We started from a two-helix minibinder set against an HTH GntR-type domain-containing protein.

Target sequence: MLIEIDFNSDEAIYIQLRNQIILGIATSMFQEGDSLPSVRQLAETIGVNMHTVNKAYAVLKQEGFISLDKRRGAVICVDIDKIKALEEMREQLRLVLAKGCCKNITREEVHVLVDDIFDTYSVILRKADTERFY

Starting binder sequence: SREEAKEEARIYLLLVIKAMILINEVEAALAEAGGKDERLKRRLRFLKRKKKEFKRKWREAKAKQ

Co-folded model of the target and the binder:
Amino acid sequence: MLIEIDFNSDEAIYIQLRNQIILGIATSMFQEGDSLPSVRQLAETIGVNMHTVNKAYAVLKQEGFISLDKRRGAVICVDIDKIKALEEMREQLRLVLAKGCCKNITREEVHVLVDDIFDTYSVILRKADTERFY
Amino acid sequence: SREEAKEEARIYLLLVIKAMILINEVEAALAEAGGKDERLKRRLRFLKRKKKEFKRKWREAKAKQ
């Protein structure tokens, strides 16, 4: 499920915000070295508690997607440790795929899902380009 | 549809955040220029207008859900 901020969702708001920022990086909308808005600016703009934004930024730093600096604030800085990233992805996939097998989702169907997800990144970037923004 | 509205909300939230990133860059460049670059002032006004537009569209898309 692709994530936007849903105040009625069971998922914590800071996780949803974290996921939105990761999507921005994955689609190349946000690039290495970009300065994210300050905690106060973002909290005010999207209507969430500053503590929620602080927590989202802290998790993004811990996961290797941003750095936090007193002068520059939150800056996109992706840790490219592919071996670690593949190991973490393998662990998450193990449970997801086991649930799929229990529901009779086949390997072939999983491959289609993976391709569909990657295709959405291209669609998002192309739709953003129609806004003639940058 | 509901799924279409969720897709719109996702895209416009990303665009709001991108606009905020770009506004910060232009504001920093204006500070370095001592506030005296008319091209940067014009770009800042454009970005602030786009941010406002994207936030409105984000709220509209959320209202359709």
């Amino acid at each position: 499920m692709l994530i936007e901020i849903d105040f009625n969702s069971d998922e914590a708001i800071y996780i949803q915000l974290r996921n939105q920022i990761i999507l921005g990086i994955a689609t190349s909308m946000f690039q290495e070295g970009d300065s994210l808005p300050s905690v106060r600016q973002l909290a005010e703009t999207i209507g969430v508690n500053m503590h929620t934004v602080n927590k989202a930024y802290a998790v993004l730093k811990q996961e290797g997607f941003i750095s936090l600096d007193k002068r520059r604030g939150a800056v996109i800085c992706v840790d490219i440790d592919k071996i670690k990233a593949l190991e973490e992805m393998r662990e998450q996939l193990r449970l997801v795929l086991a649930k799929g097998c229990c529901k009779n989702i086949t390997r072939e169907e999983v491959h289609v899902l993976v391709d569909d997800i990657f295709d959405t990144y291209s669609v998002i970037l192309r739709k953003a380009d129609t806004e003639r923004f940058y | 549809s509901r799924e279409e509205a969720k897709e719109e909300a996702r895209i416009y939230l990303l665009l709001v955040i991108k606009a905020m990133i770009l506004i910060n860059e232009v504001e920093a460049a204006l500070a370095e220029a001592g506030g005296k670059d008319e091209r940067l002032k014009r770009r800042l006004r454009f970005l602030k207008r786009k941010k406002k537009e994207f936030k409105r569209k984000w709220r509209e898309a959320k209202a359709k859900q």

The structures were computed, and so was every effect on binding; nothing here was measured.

The binder's first helix made most of the contacts, lying across the target's Q20, L23, M29 and F30 and reaching I124 and E131. Its second helix met the target's T45 and I46, and both helices touched the target's F133. At each step we compared a variant with the reference, the best design so far.

## Step 1: positions 11, 12 and 25

The variant with I11->L, Y12->F and E25->Q was predicted to be affinity-lowering. Binder I11 had packed against the target's I124 and K127, whereas leucine only grazed A128. Phenylalanine, lacking tyrosine's hydroxyl, lost the hydrogen bond and packing with target E131. Binder Q25 replaced a like-charge pairing with a hydrogen bond to target D34, apparently too little to compensate.

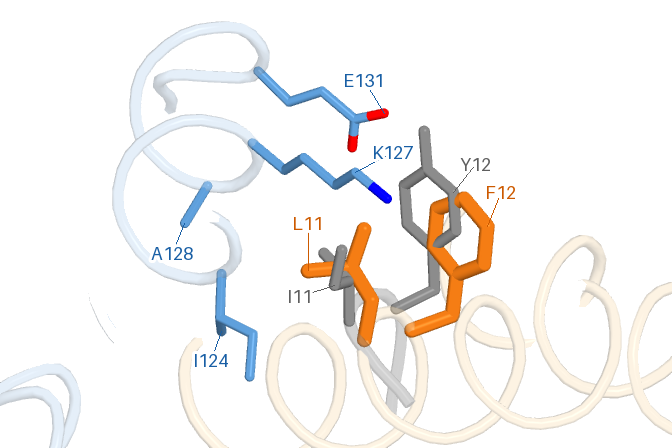
I11->L and Y12->F near target I124, K127, A128 and E131, with old side chains gray, new ones orange and target residues blue. In every panel, a dashed line is a polar contact in that particular model; the text counts only contacts that most of the models share.

## Step 2: positions 9 and 17

With A9->R and I17->M, binding was expected to fall sharply relative to the reference. Binder A9 had made no stable contact, and I17 had rested on target F30. The variant could not be placed reliably, so we had no new contacts to explain the drop.

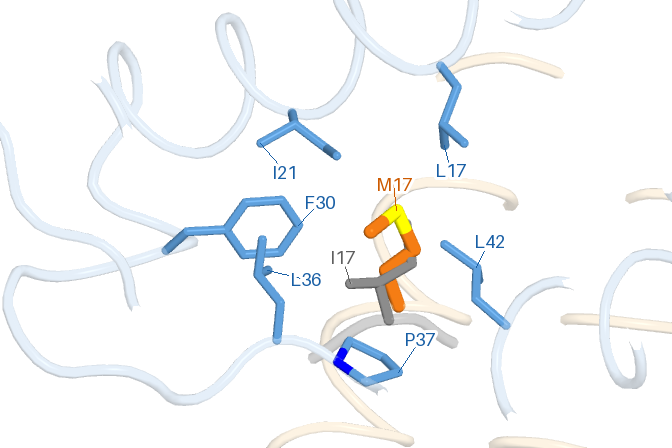
I17->M among target L17, I21, F30, P37 and L42.

## Step 3: positions 9 and 10

Pairing A9->R with R10->E gave a looser predicted grip. The binder's new R9 only brushed target Q16. At position 10, glutamate still packed on target Q20 but lacked the backbone hydrogen bond that R10 had made. That loss may have mattered in this combination.

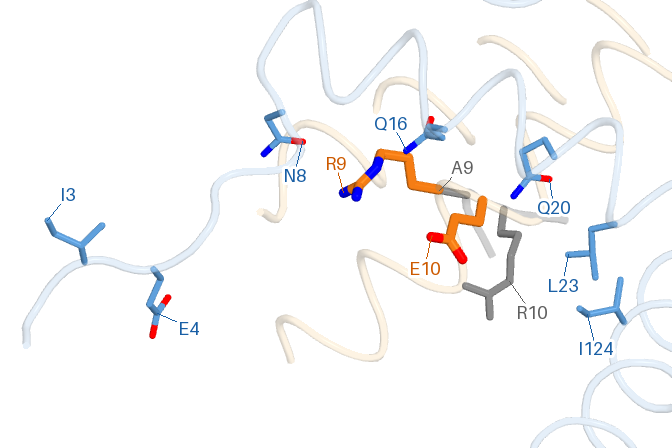
R10->E and A9->R near target I3, Q16, Q20 and L23.

## Step 4: positions 14 and 46

L14->V with F46->N was modelled as affinity-lowering. Valine kept leucine's contacts with target L23, M29 and F30 and added G24. On the second helix, asparagine traded a faint touch on target R132 and F133 for a hydrogen bond to the Y134 backbone. Binder L15 lost its packing on target E131, but the contacts offered no clear explanation.

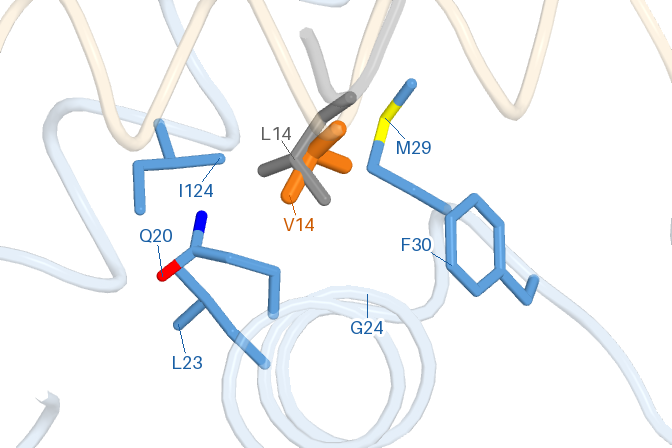
L14->V beside target L23, G24, M29 and F30.

## Step 5: positions 51 and 65

Once K51->Y and Q65->M were in place, binding was expected to stay about level. Tyrosine packed on target T45, as lysine had, and added a hydrogen bond, while binder K55 lost its own bond to that residue's backbone. The two may have cancelled. Binder position 65 made no lasting contact either way, and we kept the reference.

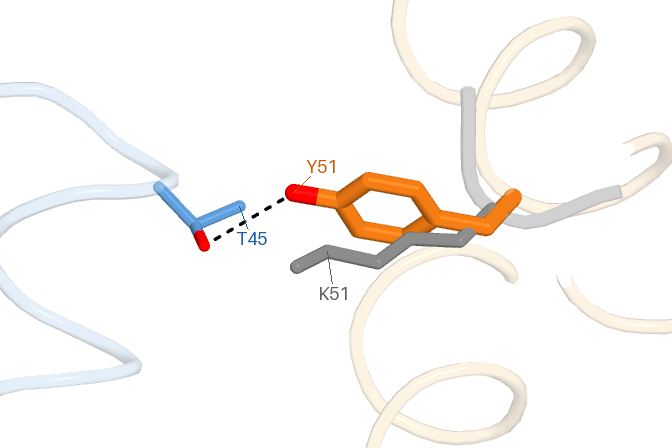
K51->Y beside target T45.

## Step 6: positions 50 and 65

The predicted grip with K50->L and Q65->N was far looser. Binder K50 had lain against target F133 and hydrogen-bonded to the E131 backbone, a bond that leucine's side chain cannot make. With Q65 outside the interface, position 50 was the likelier cause, though no trustworthy pose emerged to check this.

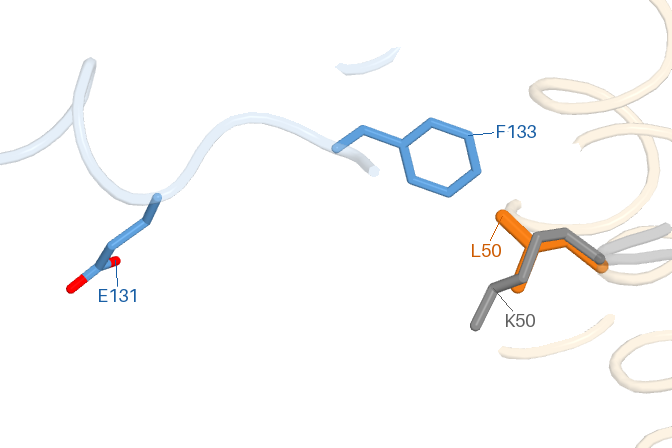
K50->L near target E131 and F133.

## Step 7: positions 8, 18 and 50

The combination of E8->K, K18->Q and K50->L was predicted to be strongly affinity-lowering. Binder E8 had no regular partner, but K18 had bonded to the target's M29 backbone, formed a salt bridge with D34 and packed on F30, F133 and Y134. Glutamine is shorter and uncharged. However, the pose was uncertain, and binder K50 had gone too, so we could not divide the blame.

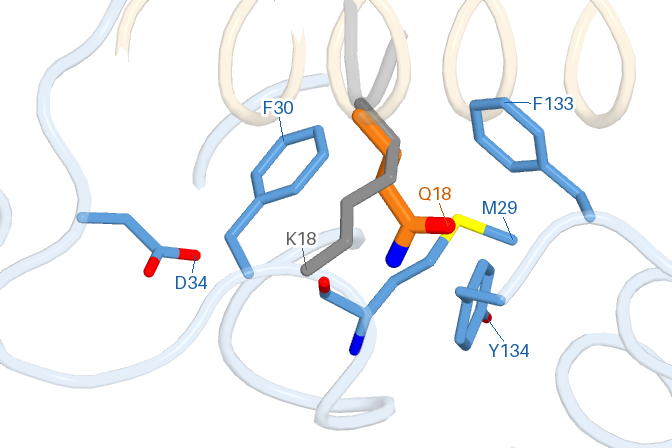
K18->Q laid onto the earlier design's pose, near target M29, F30, D34, F133 and Y134.

## Step 8: positions 11 and 50

With I11->W and K50->H, we saw a large drop in expected binding. Again there was no dependable pose. Tryptophan may have been too bulky for the site on target I124 and K127, and histidine may have lacked lysine's reach toward E131. Every variant replacing binder K50 had fared badly, though each carried other mutations.

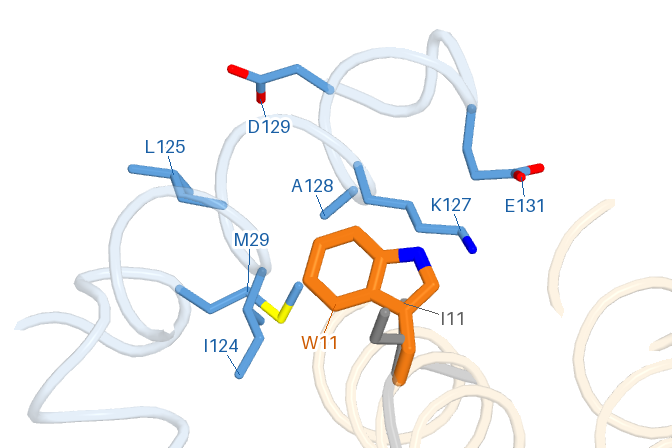
I11->W laid onto the earlier design's pose, near target I124, K127, A128 and E131.

## Step 9: positions 7 and 10

E7->L with R10->E tightened the predicted grip. Binder E7 had scarcely reached target I124, whereas leucine packed against it, a natural match of nonpolar side chains. Binder E10 lay on target I3 and L23 instead of Q20, and binder N24 gained a hydrogen bond to target Q41. Since R10->E had also appeared in the weaker variant of step 3, leucine was a plausible source of the gain. Both mutations entered the reference.

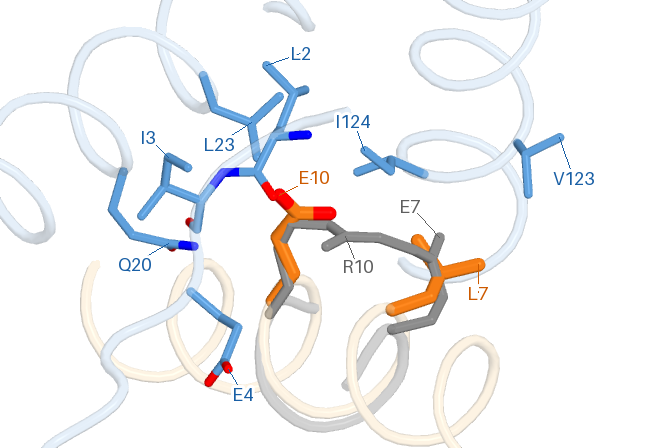
R10->E and E7->L near target I3, Q20, L23 and I124.

## Step 10: positions 18 and 47

K18->Y with L47->M was computed to be strongly affinity-lowering. Tyrosine packed on target M29 and F30 but lost lysine's backbone hydrogen bond, its salt bridge and its contacts with F133 and Y134. Methionine gave up leucine's hold on target F133. The pose shifted, parting binder L7 from target I124 and binder Y12 from target E131, which suggested that the replaced residues had helped seat the whole binder.

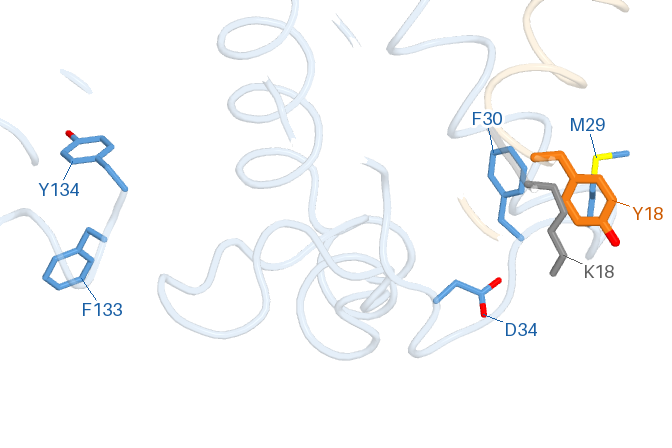
K18->Y near target M29, F30, D34, F133 and Y134.

## Step 11: positions 19, 46 and 47

Once A19->E, F46->A and L47->Q were introduced, binding was expected to decrease. In the reference, binder F46 and L47 packed on target F133, and A19 touched it lightly. None of the replacements kept steady contact, and binder L15 lost that ring too. Smaller or more polar side chains probably left it poorly enclosed.

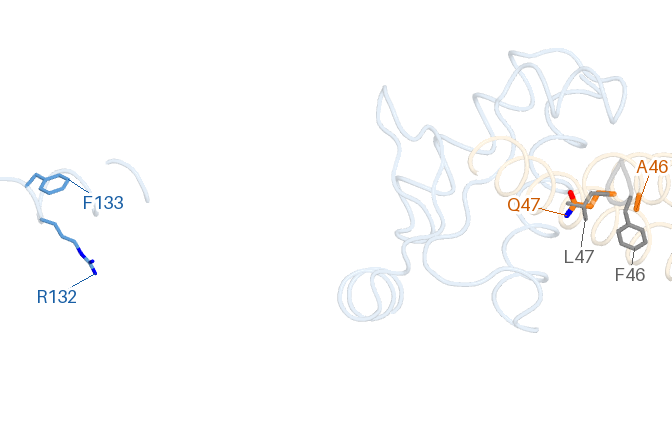
F46->A and L47->Q beside target R132 and F133.

## Step 12: positions 9 and 22

The modelled grip with A9->R and L22->K was tighter, and both mutations were carried forward. The contacts did not explain why. Binder R9 found no stable partner, and K22 only skimmed target F133, where leucine had packed on F133 and Y134. Binder L14 gained target G24, but binder K18 lost F30 and its salt bridge with D34. That bridge was evidently dispensable in the model.

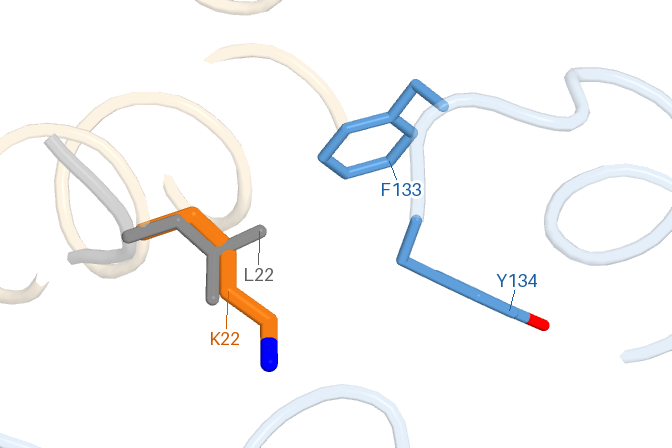
L22->K beside target F133 and Y134.

## Step 13: positions 10, 51 and 65

E10->R, K51->Y and Q65->M together were predicted to be strongly affinity-lowering. Binder R10 left target L23 and recovered its backbone hydrogen bond to Q20, while binder L14 lost target G24. Binder Y51 again bonded to target T45 as K55 lost its bond, and M65 made no stable contact. Those last two mutations had been about neutral in step 5, so suspicion fell on arginine, although the reference had changed since then.

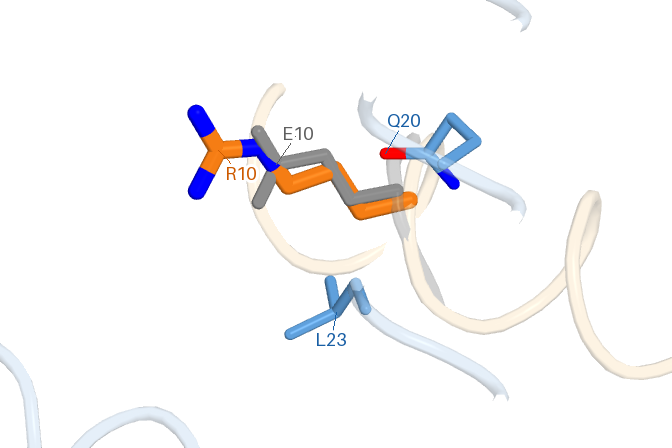
E10->R near target Q20 and L23.

## Step 14: positions 7, 24 and 47

With L7->F, N24->K and L47->F, binding was expected to fall far below the reference. The original residues had packed on target I124, hydrogen-bonded to Q41 and packed on F133, respectively. All the replacements were larger, so crowding was possible, but without a credible pose that remained a guess.

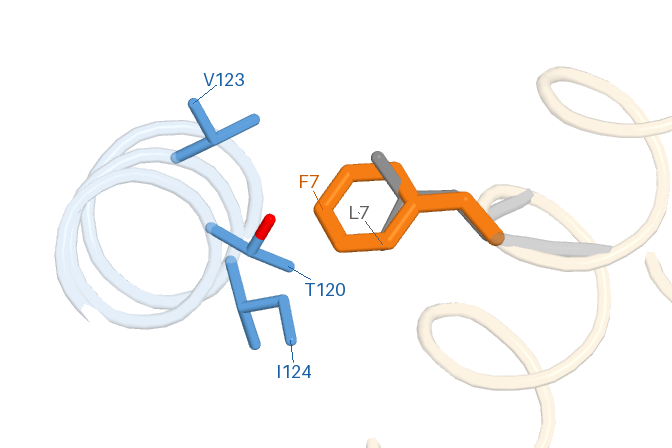
L7->F laid onto the earlier design's pose, near target T120, V123 and I124.

## Step 15: positions 13, 17 and 59

L13->F, I17->M and R59->K gave a tighter predicted grip. Phenylalanine kept leucine's contact with target Q20 and reached target L17 and I46. Methionine kept target F30 and P37 and added target I21 and L42, while binder position 59 stayed out of contact. Fuller packing of this nonpolar patch probably helped. I17->M had been part of the sharp drop in step 2, so any benefit seemed to depend on its surroundings. All three mutations joined the reference.

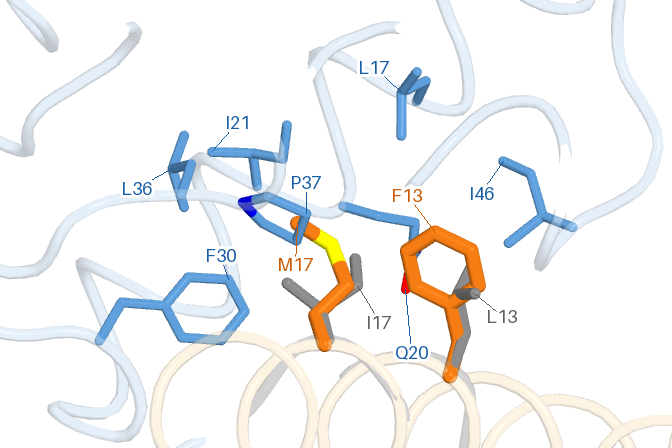
I17->M and L13->F among target L17, Q20, I21, F30, P37 and I46.

## Step 16: positions 14 and 17

L14->I with M17->Q was modelled as strongly affinity-lowering, and yielded no reliable pose. Leucine had covered target L23, G24, M29 and F30; isoleucine, like the valine tried earlier, branches nearer the backbone and may have fitted less well. Glutamine would have put a polar amide where methionine met target I21, F30, P37 and L42.

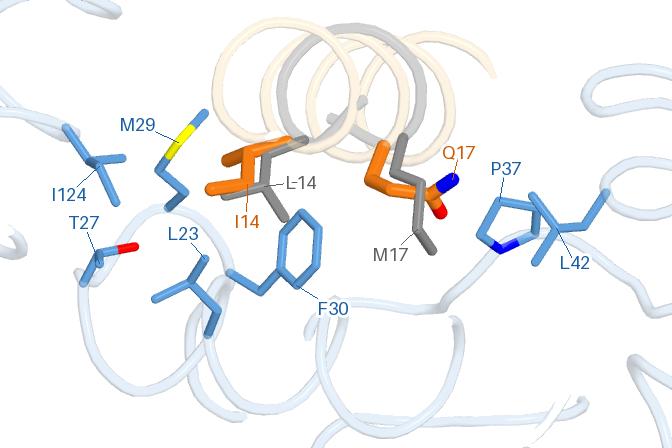
L14->I and M17->Q laid onto the earlier design's pose, near target L23, M29, F30, P37 and L42.

## What the target asked for

The best design came from step 15 and carried E7->L, A9->R, R10->E, L13->F, I17->M, L22->K and R59->K. Its interface was confidently modelled, and its predicted binding was far better than at the start.

Final binder sequence: SREEAKLEREIYFLLVMKAMIKINEVEAALAEAGGKDERLKRRLRFLKRKKKEFKRKWKEAKAKQ

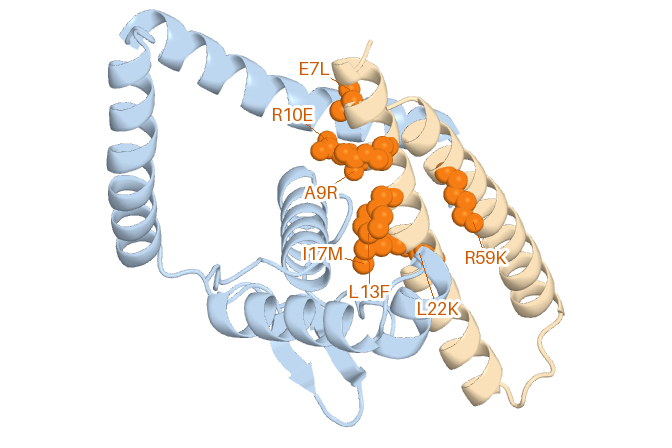
The whole final complex, with the target pale blue, the binder pale orange and side chains that differ from the start as orange spheres.

Because mutations came in groups, the preferences at single positions remained inferences. The predictions favored a nonpolar face on the binder's first helix: L7 and I11 against target I124, L14 against target L23, M29 and F30, and F13 and M17 in the patch including target L17, I21, L42 and I46. They also favored enclosing target F133 with the binder's small A19, its L47 and the long side chains of K18 and K50.

Among polar residues, they favored keeping binder Y12 bonded to target E131, binder K18 to the target's M29 backbone and binder N24 to target Q41. Glutamate appeared to suit binder position 10 once L7 was present.

They disfavored variants that replaced binder K18, L47 or K50, put aromatic bulk at 7 or 11, shifted the branching at 11 or 14, or made 17 polar. New hydrogen bonds did not by themselves bring a predicted gain; the improvements we could explain came with better nonpolar packing.